# Side-chain changes in a minibinder against a Panacea domain-containing protein

The target is a Panacea domain-containing protein from an uncultured Megasphaera species, or possibly one domain of it: MSYTAKEVAKWFLNYNQYEQKVYGDTEYISDSKLQKLLYYAYGAYLAIYDQRLFDEPIQAGQHGPFVQSVYEAYKHFGLKGITEFEPLQEVFSEQAQSVLQWVYENFGQYTAWALRNMTHAEDPWQEAIANSAMSDAAIVAFFQRNYVEVV

The starting design is a 68-residue helical minibinder: MKTLEEMLQDMEDLIEEIKELGMDSEYFIELYEKKKEEMIKGKSVMQNYAEFQYKAKKYIRDWILENQ

The predicted pose of the binder on its target:
Amino acid sequence: MSYTAKEVAKWFLNYNQYEQKVYGDTEYISDSKLQKLLYYAYGAYLAIYDQRLFDEPIQAGQHGPFVQSVYEAYKHFGLKGITEFEPLQEVFSEQAQSVLQWVYENFGQYTAWALRNMTHAEDPWQEAIANSAMSDAAIVAFFQRNYVEVV
Amino acid sequence: MKTLEEMLQDMEDLIEEIKELGMDSEYFIELYEKKKEEMIKGKSVMQNYAEFQYKAKKYIRDWILENQ
């Protein structure tokens, strides 16, 4: 089952708010950081479950992977943390939520700038034509080798 | 990337946190043993790890939120 990229973005934002309620003083997520979390969630879900998390293309932007529809939704926050917490319209499966939580925690510890630099160093972004869709095949191969494979 | 040993330790650490909070840990001990058995055989390692971490952390975080 796939979701919209915006619904996945909303999941991350609502999870950010949930964590703030549980632990306090968690930083809000910027659009740039949200885009990277979307990319890492997409790649992880594809590598673990062999399914697309969402069907919108992930484009190889100058500042790393991004999804146009999510950019359009949150660009009005500029460089600031997103403080808009819209309710989810879909129920995420346990499999999807497991991956989203893992991505939030494993990659959310990094700044948007650090994540940008990480994606620039990774095959899926490097192999893509600038501002064109990143390849599922490249994403799967890289994630299986580097993030999902047990050492 | 985490090793299998590190993943199993993460899972055990969450069970210990559940116990330390005074919560019922029996379900998670049983779940751990089932998932560990698959993981040490190399079966669905990331799936089992991520699903365990999700369920255990949700149990803990919901308890913390409820007891504020």

The site is largely helical. The target's I48, Y49, S98, V99 and W102 form a mostly nonpolar patch, with E94 and the loop residues V150 and V151 nearby. Farther along, its Y15, Y18, V22 and Y23 accompany the acidic E19 and E105. The binder meets this surface mainly through helix 3.

All structures and binding outcomes here come from prediction, not from measurement. Each variant is compared with the working design, the best so far. Changed residues are always the binder's, and the partners they contact are the target's.

## E51G and I64M

In helix 3, E51 grazes target S98 and I64 rests on V22. Replacing them with glycine and methionine is expected to reduce affinity. Both contacts persist, although binder R61 leaves target Y23. Glycine may destabilize the helix, but the changes are not tested separately.

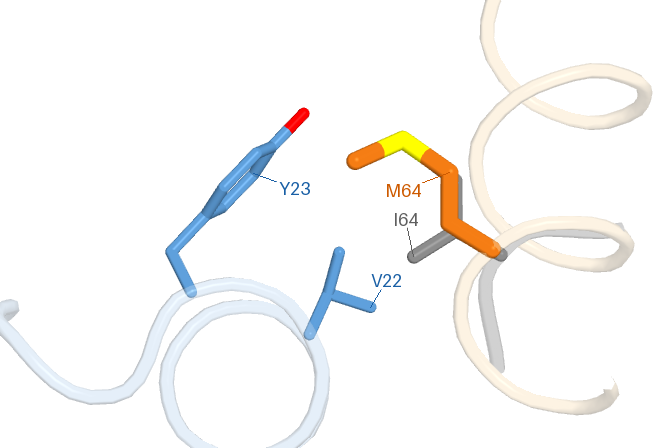
I64M beside target V22 and Y23, with the old side chain gray, the new one orange and target residues blue. These views use one predicted model apiece and draw its polar contacts as dashes; the text follows the consensus of the predictions, so the two can differ.

## V45P and L65Y

V45 lies against target V150, and L65 against Y18, K21 and V22. With proline and tyrosine, affinity is expected to fall. The partners stay the same, but binder Q47 loses its hydrogen bond to the target I48 backbone, and binder R61 trades V22 packing for a hydrogen bond to Q101. Proline may disturb the helix near Q47.

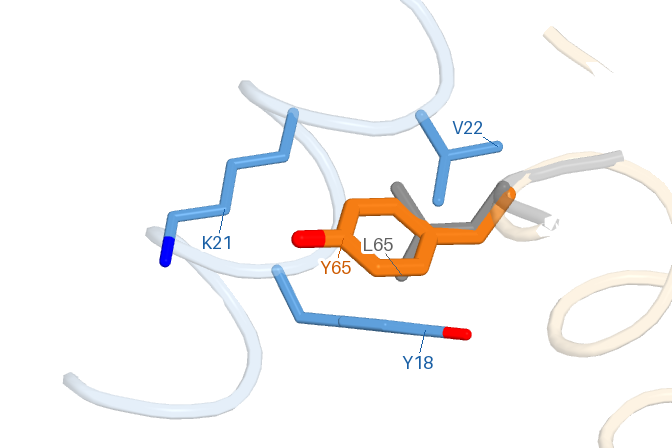
L65Y with target Y18, K21 and V22.

## Y54W and R61K

Y54 hydrogen-bonds to target Q97 and packs against Q97, S98 and Q101. R61 forms salt bridges with E19 and E105, hydrogen-bonds to Y15 and lies against Y18, V22 and Y23. The changes are expected to enhance affinity, and both enter the working design.

Lysine keeps all of arginine's partners. Tryptophan gives up the hydrogen bond but extends its packing to target W11, while binder Q53 loses a backbone hydrogen bond to Q101. The larger ring is a plausible, though unisolated, source of the gain.

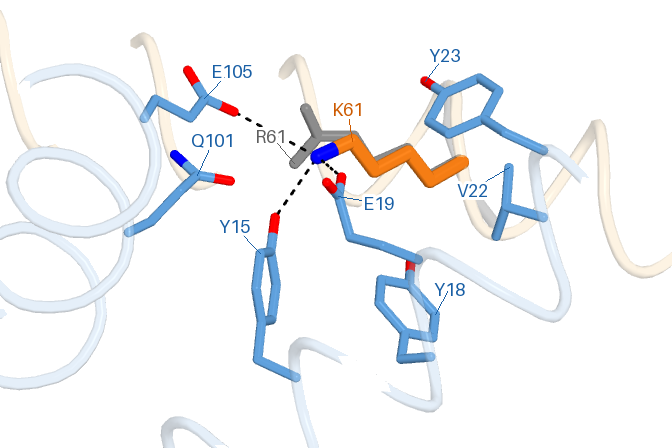
R61K among target Y15, Y18, E19, V22, Y23, Q101 and E105.

## D62R and Q68F

D62 hydrogen-bonds to target Y18, and the terminal Q68 to the backbone of K21 and V22. This variant is expected to reduce affinity sharply. No reliable complex emerges, so new contacts are unknown. Phenylalanine cannot supply glutamine's side-chain hydrogen bonds, and arginine reverses the charge beside Y18; either could matter.

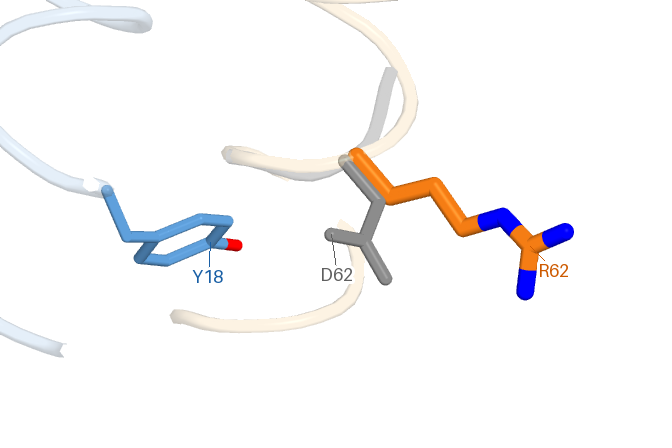
D62R near target Y18, with the variant overlaid on the earlier design's pose.

## K2R, M7F and A50I

K2 brushes target V150 and V151, M7 in helix 1 touches V150, and A50 contacts only S98. Together, the changes are expected to enhance affinity greatly, and all are carried forward.

I50 reaches across target I48, Y49, S98, V99 and W102, apparently filling nonpolar space that alanine leaves empty. R2 forms a backbone-to-backbone hydrogen bond with V151, and F7 stays on V150. The added packing suggests I50 contributes most, but does not prove it.

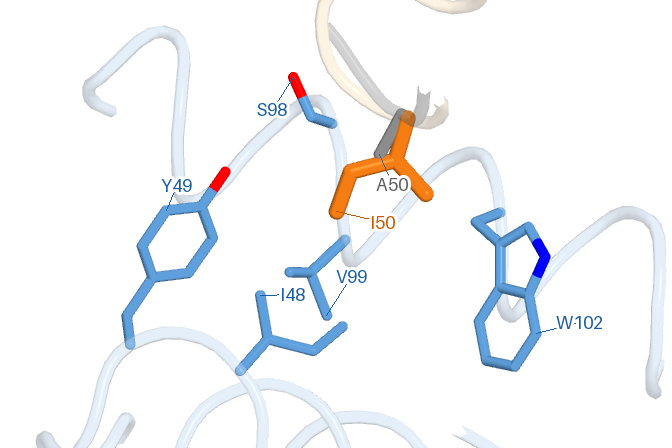
A50I with target I48, Y49, S98, V99 and W102.

## Q47I, E51Y, Q53Y and L65S

Q47 packs on target I48 and Y49 and hydrogen-bonds to the I48 backbone. E51 now hydrogen-bonds to Y49, Q53 skims Q101, and L65 covers K21 and V22. A large reduction in affinity is expected.

The hydrogen bonds from positions 47 and 51 disappear, and S65 hardly reaches V22. Y53 settles on target W102 and E105, while binder K57 loses its E105 salt bridge, perhaps displaced by the ring.

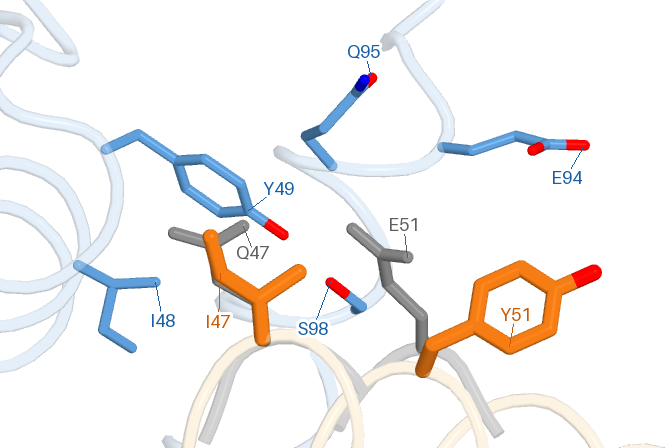
Q47I and E51Y near target I48, Y49, E94, Q95 and S98.

## I50N, E51L and K57S

I50 occupies the nonpolar patch, E51 bonds to target Y49, and K57 lies along Q101 and pairs with E105. The substitutions are expected to reduce affinity severely, and the binder cannot be placed with confidence. Polar asparagine probably suits the patch poorly, and serine cannot form a salt bridge.

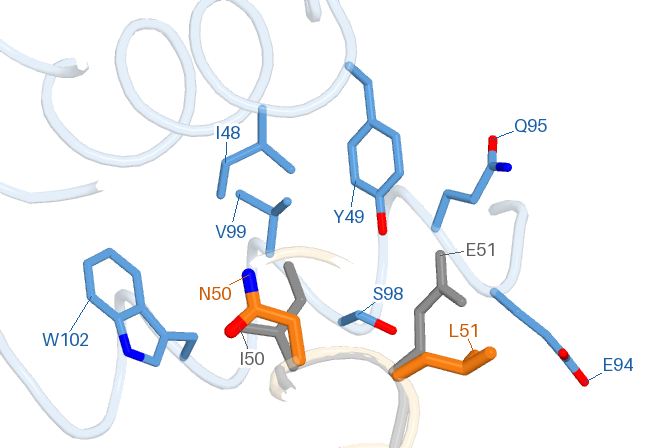
I50N and E51L overlaid on the earlier design's pose, near target I48, Y49, E94, S98, V99 and W102.

## F7L, I40V, V45I and W63Y

F7 and V45 both touch target V150; I40, in helix 2, and W63 make no lasting target contact. This combination is expected to enhance affinity and becomes the working design.

L7 and I45 remain on V150, which binder M46 now also reaches, and binder K55 adds packing against E94. The fit around V150 may be closer, though the contacts do not single out a cause.

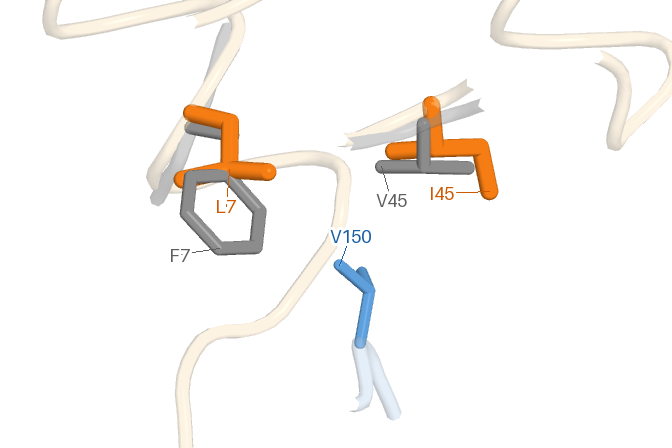
F7L and V45I beside target V150.

## K61D and L65Q

K61 bridges target E19 and E105 amid the tyrosines, and L65 rests on Y18 and K21. Here affinity is expected to drop steeply. Each new residue contacts only Y18, and binder D62 loses its hydrogen bonds to that tyrosine. Aspartate is short and is probably repelled by the glutamates that lysine pairs with.

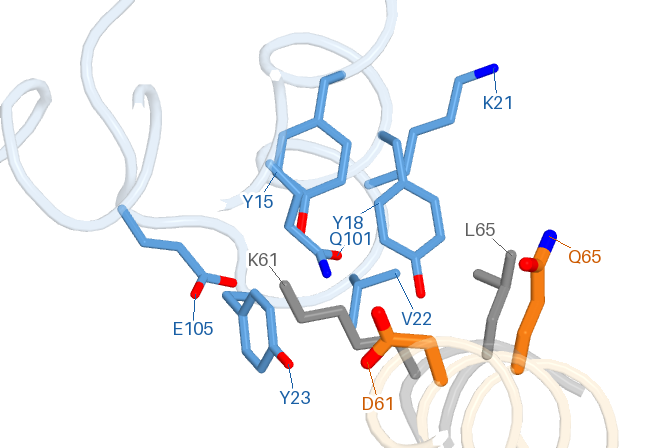
K61D and L65Q with target Y15, Y18, K21, V22, Y23, Q101 and E105.

## I50W, E51S and W54S

I50 sits in the patch, E51 bonds to target Y49 despite the like charge of nearby E94, and W54 spans W11, Q97, S98 and Q101. The variant is expected to reduce affinity markedly.

W50 gains target A44 and V148 but leaves Y49 and S98. S51 loses the Y49 bond, and S54 keeps only S98, with a hydrogen bond. Bulk at position 50 seemingly cannot offset these losses.

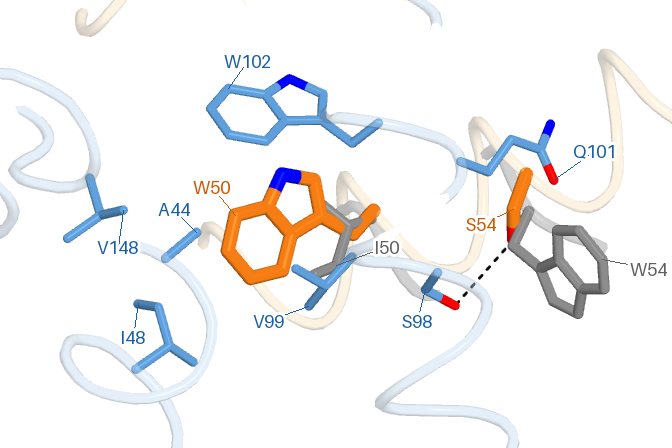
I50W and W54S among target A44, I48, S98, V99, Q101, W102 and V148.

## L7V, E51R and K57A

L7 contacts target V150, E51 bonds to Y49, and K57 pairs with E105. Much lower affinity is expected, and no dependable binding pose is found. Arginine might complement target E94, but any such benefit appears outweighed, possibly by the missing K57 salt bridge.

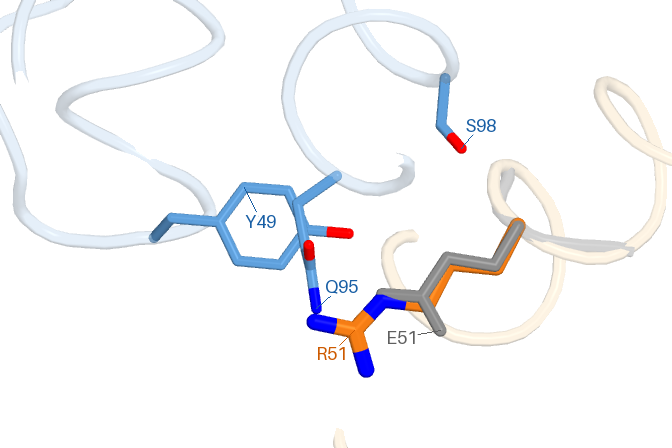
E51R overlaid on the earlier design's pose, near target Y49, Q95 and S98.

## L4F, W54M and K55R

L4 grazes target V150 and V151, W54 reaches W11, and K55 both packs and pairs with E94. These changes are expected to reduce affinity.

F4 makes a backbone hydrogen bond with V151, and R55 keeps the salt bridge without the packing. M54 touches E94 but loses W11, and binder I50 leaves Y49. A flexible chain may cover this surface less well than tryptophan does.

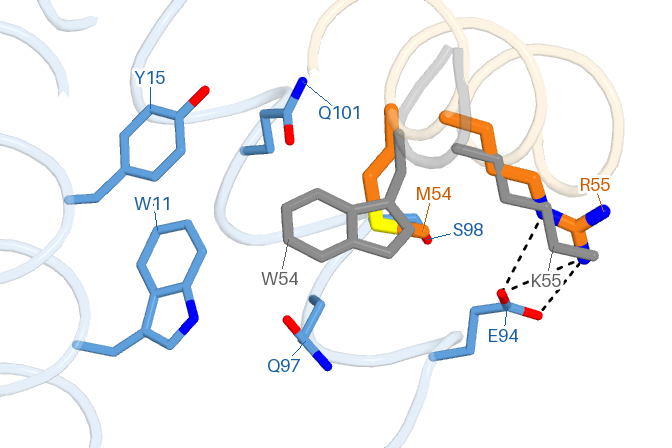
W54M and K55R with target W11, Y15, E94, Q97, S98 and Q101.

## I50V and D62G

I50 covers the patch from target I48 to W102, and D62 hydrogen-bonds to Y18. Shortening both is expected to reduce affinity. V50 retains only S98 and W102, and G62 scarcely meets Y18. Valine probably underfills the patch, and a regained backbone bond from binder Q53 to Q101 does not compensate.

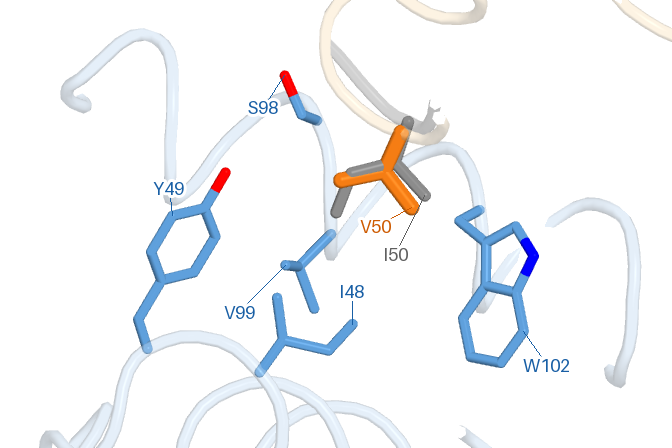
I50V with target I48, Y49, S98, V99 and W102.

## I45V, E51Q and D62Q

I45 touches target V150, while E51 and D62 hydrogen-bond to Y49 and Y18, respectively. Affinity is expected to decline. V45 keeps its contact, and Q51 keeps its bond without the like charge near E94. Q62, however, loses the Y18 bonds, and binder L65 also leaves that ring. Aspartate's length and charge may suit Y18 better.

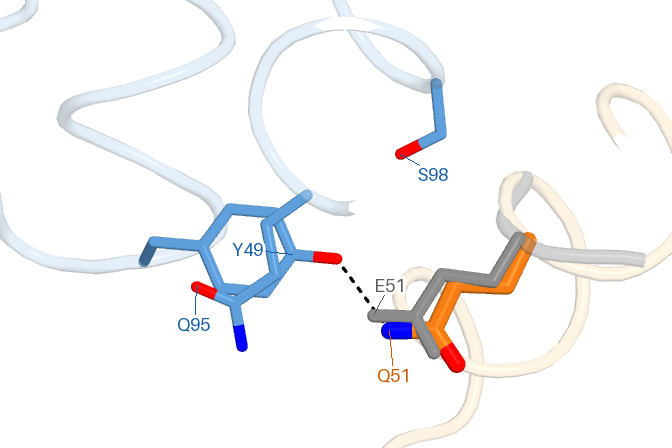
E51Q near target Y49, Q95 and S98.

## R2V, K55A, K57L and K61R

R2 bonds through its backbone to target V151, K55 pairs with E94, K57 with E105, and K61 with E19 and E105. The set is expected to reduce affinity substantially.

V2 preserves the backbone bond, and R61 preserves its salt bridges, though with less packing. A55 loses steady contact and L57 keeps only Q101, so removal of their positive charges is the likeliest explanation.

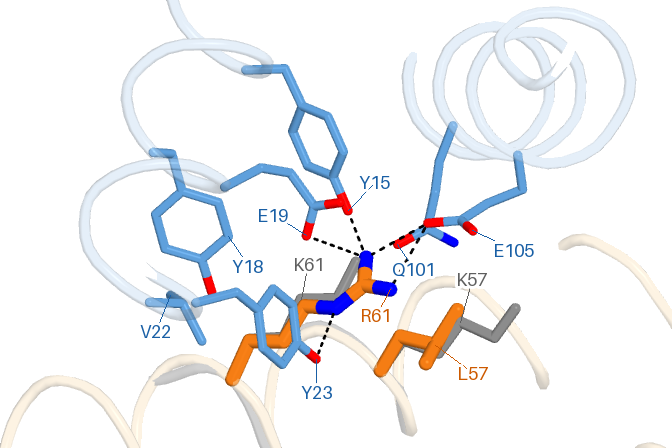
K61R and K57L with target Y15, Y18, E19, V22, Y23, Q101 and E105.

## M46F and I50L

M46 lies against target I48, W102, V148 and V150, next to I50 in the patch. The pair of changes is expected to reduce affinity. F46 keeps methionine's partners, whereas L50 touches only V99 and W102. Leucine and isoleucine are isomers, so branching may matter here as well as size, although F46 could also shift the fit.

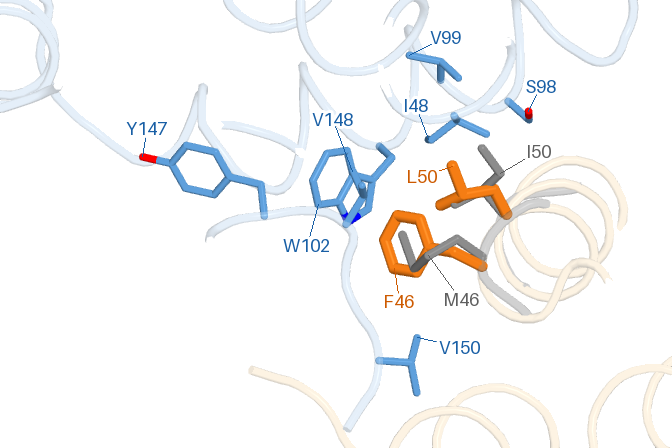
M46F and I50L among target I48, S98, V99, W102, Y147, V148 and V150.

## Q53W, K61Y and Q68L

Q53 skims target Q101, K61 pairs with E19 and E105, and Q68 bonds to the K21 and V22 backbone. A steep loss of affinity is expected.

Y61 keeps the packing and hydrogen-bonds to E19 and Y23, but forms no salt bridges. W53 contacts E105 while binder K57 loses it, and L68 only brushes K21. Neutral contacts appear to be poor substitutes for ion pairs here.

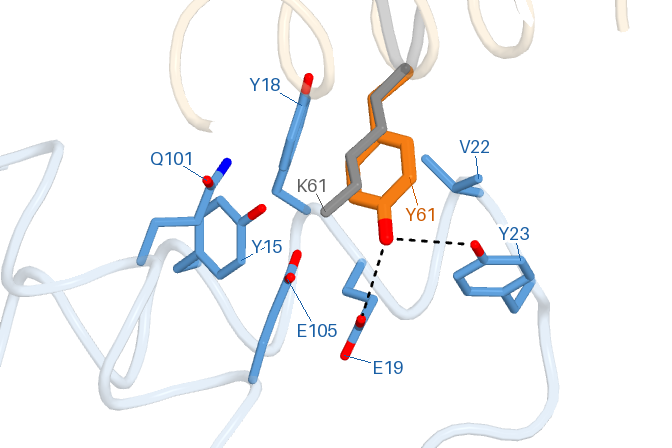
K61Y with target Y15, Y18, E19, V22, Y23, Q101 and E105.

## What the target wants from a binder

The best design carries K2R, M7L, I40V, V45I, A50I, Y54W, R61K and W63Y. Its interface is confidently modelled, and its predicted affinity is far above that of the starting design.

Its sequence is: MRTLEELLQDMEDLIEEIKELGMDSEYFIELYEKKKEEMVKGKSIMQNYIEFQWKAKKYIKDYILENQ

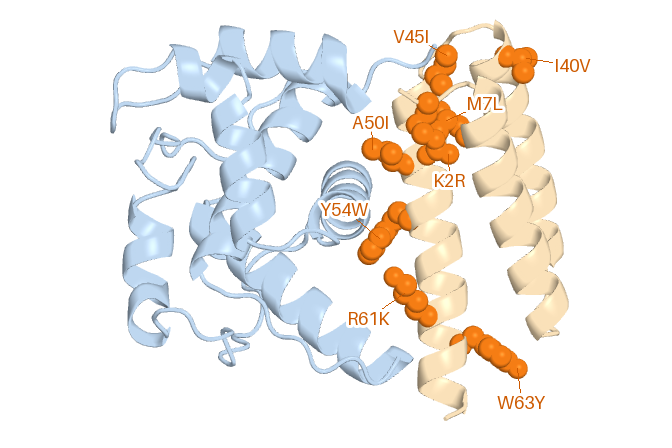
The final complex, with the target pale blue, the binder pale orange and side chains that differ from the start as orange spheres.

Because every variant combines changes, preferences at single positions are inferences. The predictions favor a nonpolar center on helix 3: isoleucine at binder position 50 for the patch around target I48, V99 and W102, methionine beside it at 46, and tryptophan at 54 reaching target W11. Binder L7 and I45 add aliphatic packing on target V150.

Around this center, the predictions favor positive side chains, with binder K55 facing target E94, K57 facing E105, and K61 between E19 and E105. They also favor keeping the hydrogen bonds of binder Q47, E51, D62 and Q68, and leucine at 65 against target Y18.

The choices to avoid are smaller, bulkier, differently branched or polar residues at 50, loss of positive charge at 55, 57 or 61, and large aromatics at 53, which coincide with loss of the K57 salt bridge. Glycine and proline within helix 3 also appear only in variants predicted to bind more weakly.